The target is antibiotic biosynthesis monooxygenase from Cobetia.

Target sequence: MIWVVATVTAKQGHGKDVFNELCAVAPTVREEDGCHAYHPCLDSERVASKDNEARPDTITVVEAWESHDALQAHRETEHMQRFRDNAGEWITDGDIRILSPAG

Starting nanobody, numbered sequentially along the chain: QVQLQESGGGLVQPGGSLRLSCAASGSLKSFISMGWYRQTPGNQRELVATIYKKGSTDYADSLKGRFTISRENAENTVYLQMNSLKPEDTAIYYCKYSEWLDDYHYDAYWGQGTQVTVSS

Structure prediction before any mutation:
């Protein structure tokens, strides 16, 4: 079991466009072999801490995969190619952390 | 691996036109965009124009209307039509190709650059 946290930066004013495309593909991703979680997220606007000021053009995707092979197979799917084609002009940066959970 | 071959630069008088081309070779399945940047000595590269896989375009605001980017899908080639050239357009013009490394991260390849000189 591996966890993935992706931080996706959209062009200014296009965070919702990227989020919507991720939400559109997410049900299909959850049906893939080895997918245990796939959750596109926006920052919460109702946090009582200055340390969590909402970023309107940043999307966080929280994922869990059976294995590195399952994650690699996910990246090669036709529905992820369609996502990249549809949203690619709106994405300016991405940071992907692959995590081994403790305990 | 993607390789870029640029052509079309040179010397032109003010008010003249040039057409730059950049041909990409290699696998283009991960293709995001191709475009042009330019650089004068002592300055950072600046955007000129970008064309995306689905055909949308971005231009530097000051160049829109004089410069037009287009793409030949069958040849994997982009063109920059530069009209009404001015001495301030003198620069090295670089082709840029962008492709996906994974779902959210991409990398860029740069051409060697082609000199455009607009004589005063």
């Amino acid at each position: 079991m591996i966890w993935v946290v992706a931080t996706v930066t959209a062009k200014q004013g296009h965070g919702k466009d990227v989020f919507n495309e991720l939400c559109a593909v997410a049900p299909t991703v959850r049906e893939e072999d080895g997918c245990h979680a796939y959750h596109p997220c926006l920052d919460s606007e109702r946090v009582a801490s200055k340390d969590n000021e909402a970023r309107p053009d940043t999307i966080t995707v929280v994922e869990a995969w059976e294995s590195h092979d399952a994650l690699q197979a996910h990246r090669e799917t036709e529905h992820m190619q369609r996502f990249r084609d549809n949203a690619g002009e709106w994405i300016t940066d991405g940071d992907i952390r692959i995590l081994s959970p403790a305990g | 691996q993607v390789q870029l071959q640029e052509s079309g630069g040179g010397l032109v008088q003010p008010g003249g036109s040039l057409r730059l081309s950049c041909a990409a070779s290699g696998s283009l399945k991960s293709f995001i965009s191709m475009g042009w940047y330019r650089q004068t000595p002592g300055n950072q590269r600046e955007l000129v124009a970008t064309i995306y896989k689905k055909g949308s375009t971005d231009y530097a605001d000051s160049l829109k209307g004089r410069f037009t980017i287009s793409r030949e899908n069958a040849e994997n080639t982009v063109y920059l039509q530069m009209n009404s050239l001015k001495p301030e357009d003198t620069a090295i013009y670089y082709c840029k190709y962008s492709e996906w490394l994974d779902d959210y991260h991409y990398d860029a390849y740069w051409g060697q650059g082609t000199q455009v000189t607009v004589s005063s």

Every structure and binding effect described here, however plausible, is computed rather than measured.

## Design 1: position 52

Y52->W is predicted to bind about as well as the starting nanobody, which remains the reference. In CDR2, the tyrosine hydrogen-bonds to the target's K11 and rests against E89. Tryptophan gives up that bond but also reaches G88, perhaps an even trade. The binder's Y104 loses its backbone hydrogen bond to the target's G94 too.

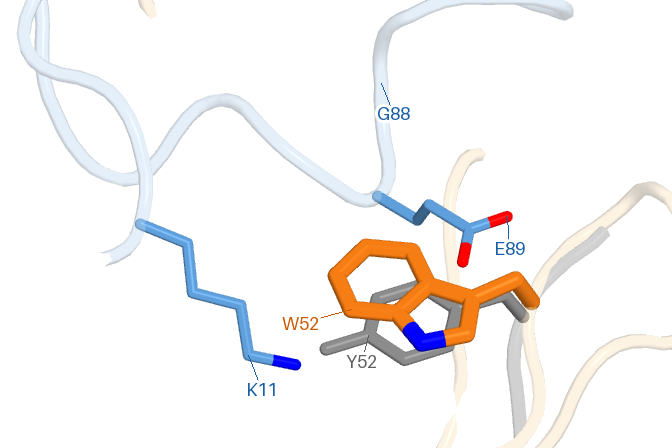
Y52->W beside target residues K11, G88 and E89, with the old side chain gray, the new one orange and the target's residues blue. Throughout, dashed lines are the polar contacts of just the one model drawn; only those that persist from model to model count as bonds in the text.

## Design 2: CDR2 and CDR3

K54->L/W100->I/D103->Q/Y104->V ranks worse, and no reliable binding pose emerges. In the reference, CDR3's Y104 nestles among the target's A6, V8, L22, F83 and I96 and hydrogen-bonds to Y38, while D103 forms a salt bridge with R84. Valine probably underfills that greasy pocket, and glutamine lacks the charge, but no single swap can be blamed.

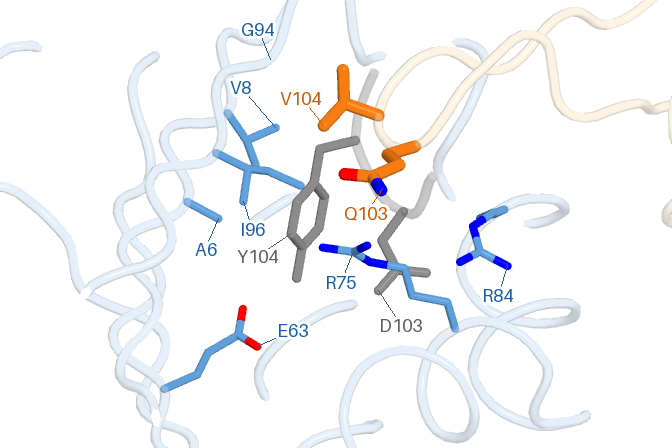
Y104->V and D103->Q, with target residues including A6, V8, R84 and I96.

## Design 3: positions 29, 104 and 106

K29->H/Y104->R/Y106->M is expected to be a much weaker binder and cannot be placed with confidence. K29, in CDR1, has no lasting contact to lose, whereas Y106 lies against the target's T92 and bonds to its backbone. Putting a charged arginine in Y104's largely nonpolar pocket is a plausible culprit.

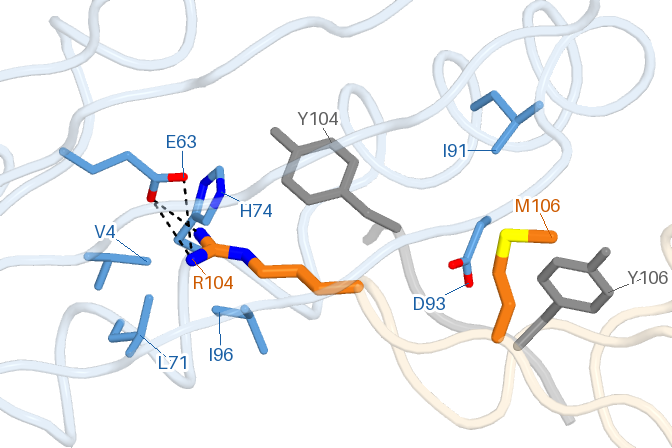
Y104->R and Y106->M near target residues including E63, I91, D93 and I96.

## Design 4: position 100

W100->Q is expected to reduce affinity. The CDR3 tryptophan lies across the target's R84, G88 and I91. The variant's pose is uncertain, but glutamine likely cannot replace a broad, flat ring over a glycine and its neighbors.

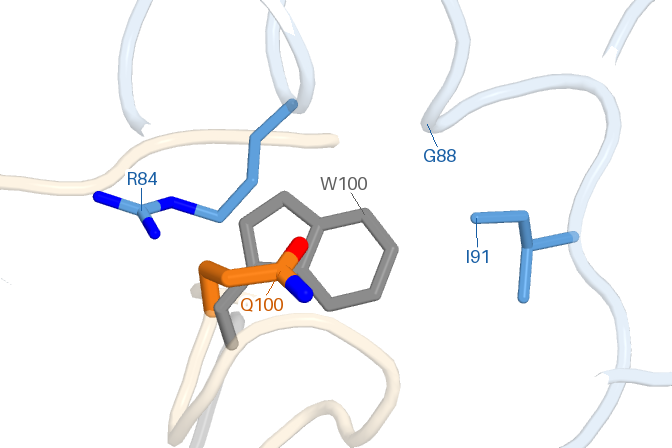
W100->Q beside target residues R84, G88 and I91.

## Design 5: position 54

K54->G is predicted to bind worse, with no dependable pose. The CDR2 lysine leans on the target's D85 and hydrogen-bonds to N86. Glycine has no side chain to cover this patch of helix, and it may also loosen the loop.

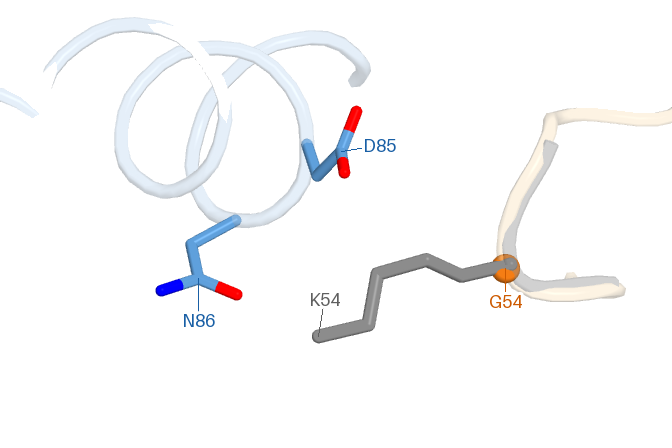
K54->G laid onto the reference pose, next to target residues D85 and N86.

## Design 6: positions 53, 100 and 104

K53->R/W100->Y/Y104->E ranks far worse, and its placement is unresolved. Arginine could in principle keep K53's salt bridge to the target's D85, and tyrosine keeps a ring at 100. Suspicion therefore falls on glutamate, which would bring negative charge into a hydrophobic pocket near the target's own E63.

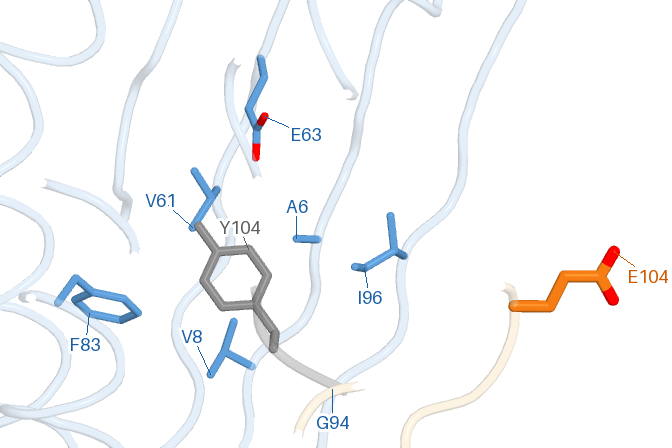
Y104->E laid onto the reference pose, among target residues including A6, V8, E63 and F83.

## Design 7: position 106

Y106->P is expected to enhance affinity greatly, and it becomes the reference. Proline gives up tyrosine's hydrogen bond to the target's T92 backbone and sits against both T92 and D93. The binder's H105 now bonds to the backbone of G94, while Y104 loses its bond there and D103 loses one to H74. The contacts alone hardly explain so large a gain; proline may stiffen CDR3 in a shape that suits this target strand.

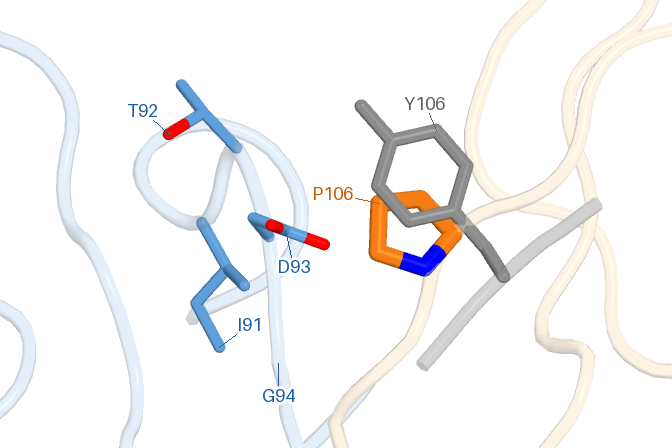
Y106->P along target residues I91, T92, D93 and G94.

## Design 8: positions 100, 102 and 104

W100->S/D102->N/Y104->K is predicted to be severely damaging and yields no trustworthy pose. D102, which touches the target's I96, changes little in shape. The likelier cost is losing both aromatic side chains: serine is too small to span R84 to I91, and lysine is a poor match for a greasy pocket.

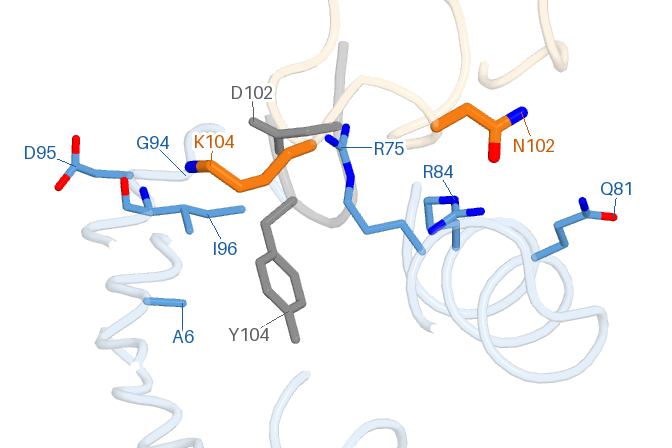
Y104->K and D102->N laid onto the reference pose, with target residues including A6, R75 and I96.

## Design 9: all three loops

For F31->L/Y52->D/P106->M, the prediction is much weaker binding, with no settled pose. CDR1's F31 makes no stable target contact. Aspartate at 52 would face the like-charged E89 of the target, and methionine gives up proline's rigidity beside T92 and D93. Either could contribute.

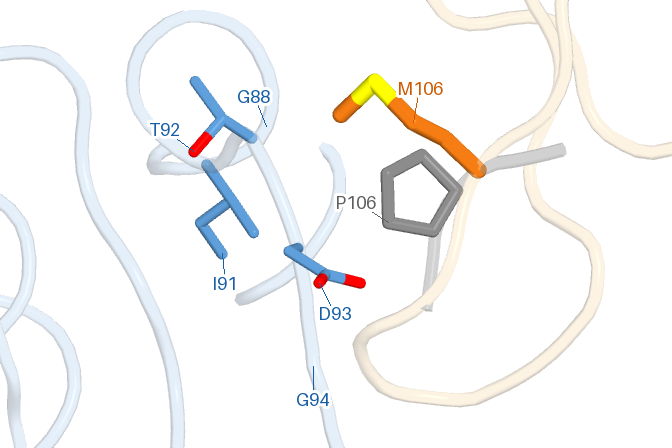
P106->M near target residues G88 and I91 through G94.

## Design 10: positions 54, 99, 103 and 106

K54->G/E99->K/D103->E/P106->I ranks far worse. Glycine loses the bond to the target's N86, and position 99 makes no steady contact before or after. E103 trades the R84 salt bridge for hydrogen bonds to Y38 and H74, ending up near the negative E63. I106 touches I91 and T92 rather than T92 and D93. The binder's K53 and D102 also stop nestling against D85 and I96, respectively, so the cost may be spread widely.

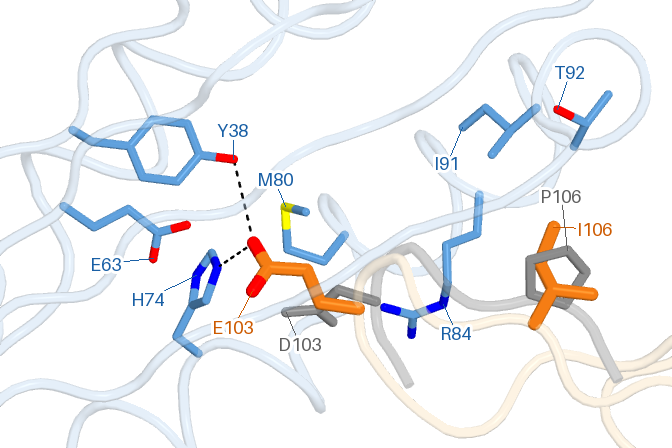
D103->E and P106->I, with target residues including Y38, E63, H74, R84 and T92.

## Design 11: positions 31, 58 and 100

F31->A/D58->W/W100->E is expected to reduce affinity sharply, and the model finds no convincing pose. The swaps remove CDR2's salt bridge from D58 to the target's K11, along with the ring covering R84, G88 and I91. Shrinking F31 could additionally disturb the nanobody's own loops.

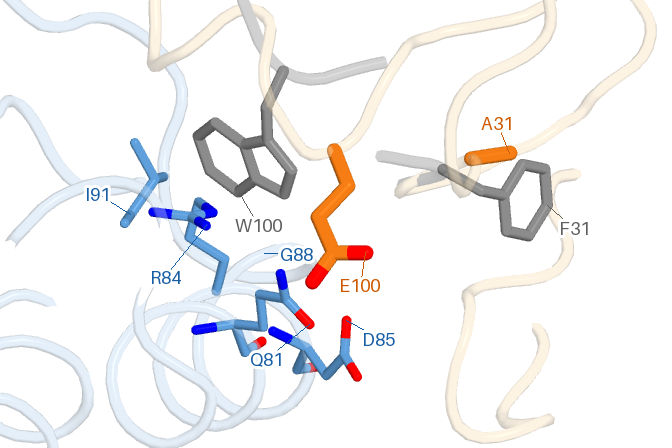
W100->E and F31->A laid onto the reference pose, near target residues including R84, G88 and I91.

## Design 12: positions 54, 101, 103 and 105

K54->V/L101->E/D103->E/H105->T is predicted to bind better, and all four swaps carry forward into the new reference. Valine exchanges the N86 hydrogen bond for contact with the target's D85, while position 101 stays unengaged. E103 forms a salt bridge with R75 in place of R84 and touches I96, though it lies near the like-charged E63. T105 keeps the bond to G94's backbone and also fits snugly against that residue, and the binder's Y104 gains a hydrogen bond to E63.

No swap can take the credit alone. D103->E also appears in design 10 with different partners, so its effect may depend on the surrounding loop.

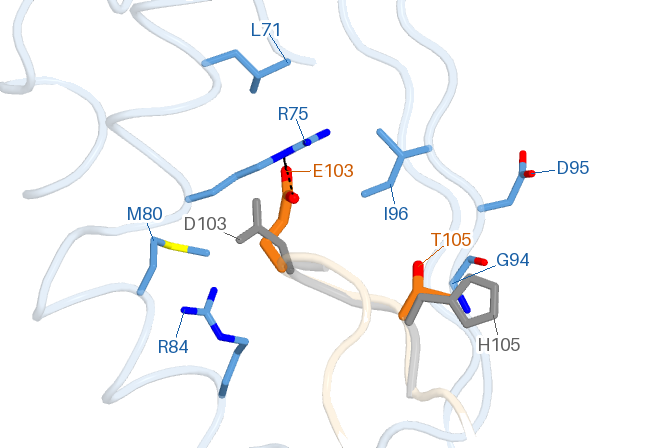
D103->E and H105->T, with target residues including R75, R84, G94 and I96.

## Design 13: position 106

With P106->D, the nanobody is expected to be a far weaker binder, and its pose becomes uncertain. Proline here rests along the target's I91, T92 and D93. Aspartate probably both frees the backbone and brings a repelling charge toward D93.

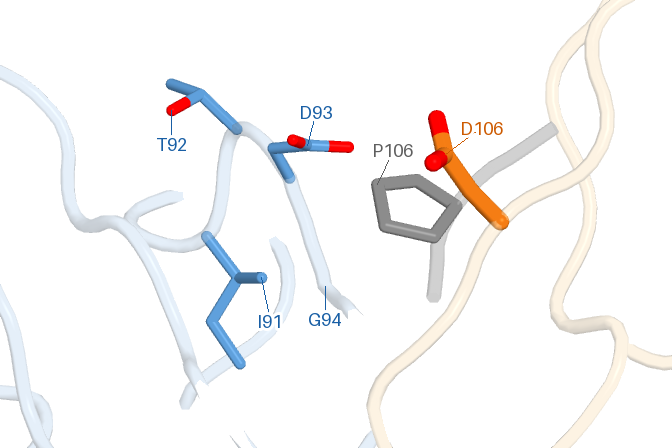
P106->D beside target residues I91, T92, D93 and G94.

## Design 14: position 100

W100->E is predicted to be highly damaging, leaving no credible pose. Although glutamate might pair with the target's R84, it cannot cover G88 and I91 as tryptophan does. Together with design 4, this suggests that the site rewards a large nonpolar surface.

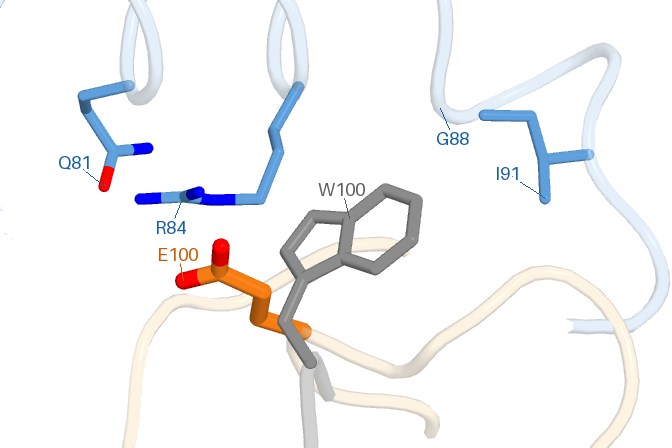
W100->E laid onto the reference pose, near target residues Q81, R84, G88 and I91.

## Design 15: position 54

V54->I is predicted to be tolerated, with no real change, so the reference keeps valine. Both branched side chains rest against the target's D85, and the extra carbon finds no new partner.

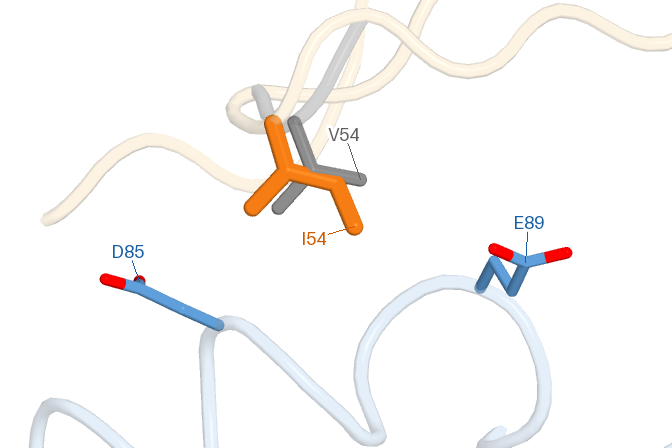
V54->I beside target residues D85 and E89.

## Design 16: positions 28, 32 and 98

L28->T/I32->K/S98->E is expected to enhance affinity, and all three swaps are kept. In CDR1, I32 only touches the target's G88. Lysine keeps that contact and adds hydrogen bonds to the backbone of G88 and I91, plausibly because its amine suits the exposed carbonyls where a helix ends. Positions 28 and 98 make no persistent target contact either way, and the binder's Y52 loses its bond to K11. K32 offers the most visible explanation, but it is not tested alone.

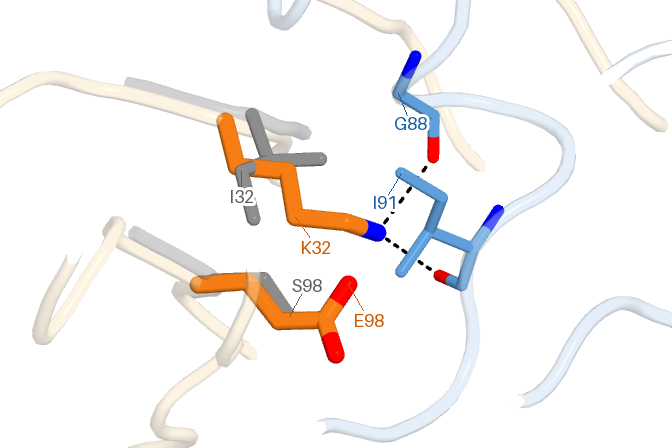
I32->K and S98->E, with target residues G88 and I91.

## What this target wants

Design 16 is the best overall, with a confidently modelled interface and much stronger predicted binding than the start.

Final sequence: QVQLQESGGGLVQPGGSLRLSCAASGSTKSFKSMGWYRQTPGNQRELVATIYKVGSTDYADSLKGRFTISRENAENTVYLQMNSLKPEDTAIYYCKYEEWEDEYTPDAYWGQGTQVTVSS

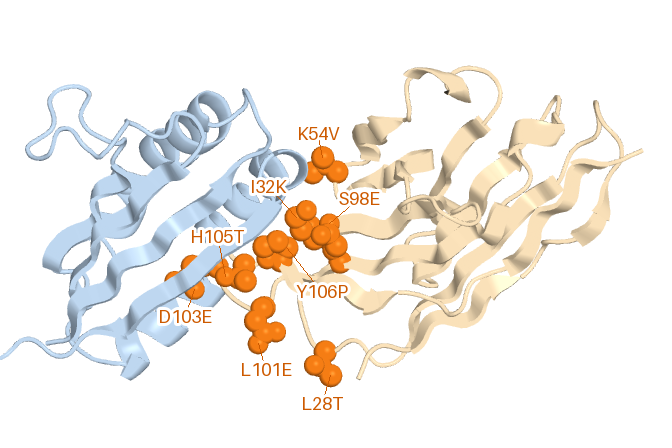
The final complex, with the target pale blue, the binder pale orange and side chains that differ from the start as orange spheres.

The predictions favor an interface centered on CDR3. Single swaps give the clearest support to tryptophan at 100, over the target's R84, G88 and I91, and proline at 106, against T92 and D93. Tyrosine at 104 fills the hydrophobic pocket and bonds to Y38 and E63. Every design replacing it ranks worse, though always alongside other swaps. Around it, the favored combination pairs E103 with the target's R75 and T105 with G94.

In the other loops, the predictions favor a lysine at 32 that can bond to the target's backbone, and they retain the salt bridges from K53 to D85 and from D58 to K11. Position 52 accepts tyrosine or tryptophan, and position 54 valine or isoleucine. They argue against glutamine or glutamate at 100, aspartate at 106, glycine at 54 and, less directly, small or charged side chains at 104.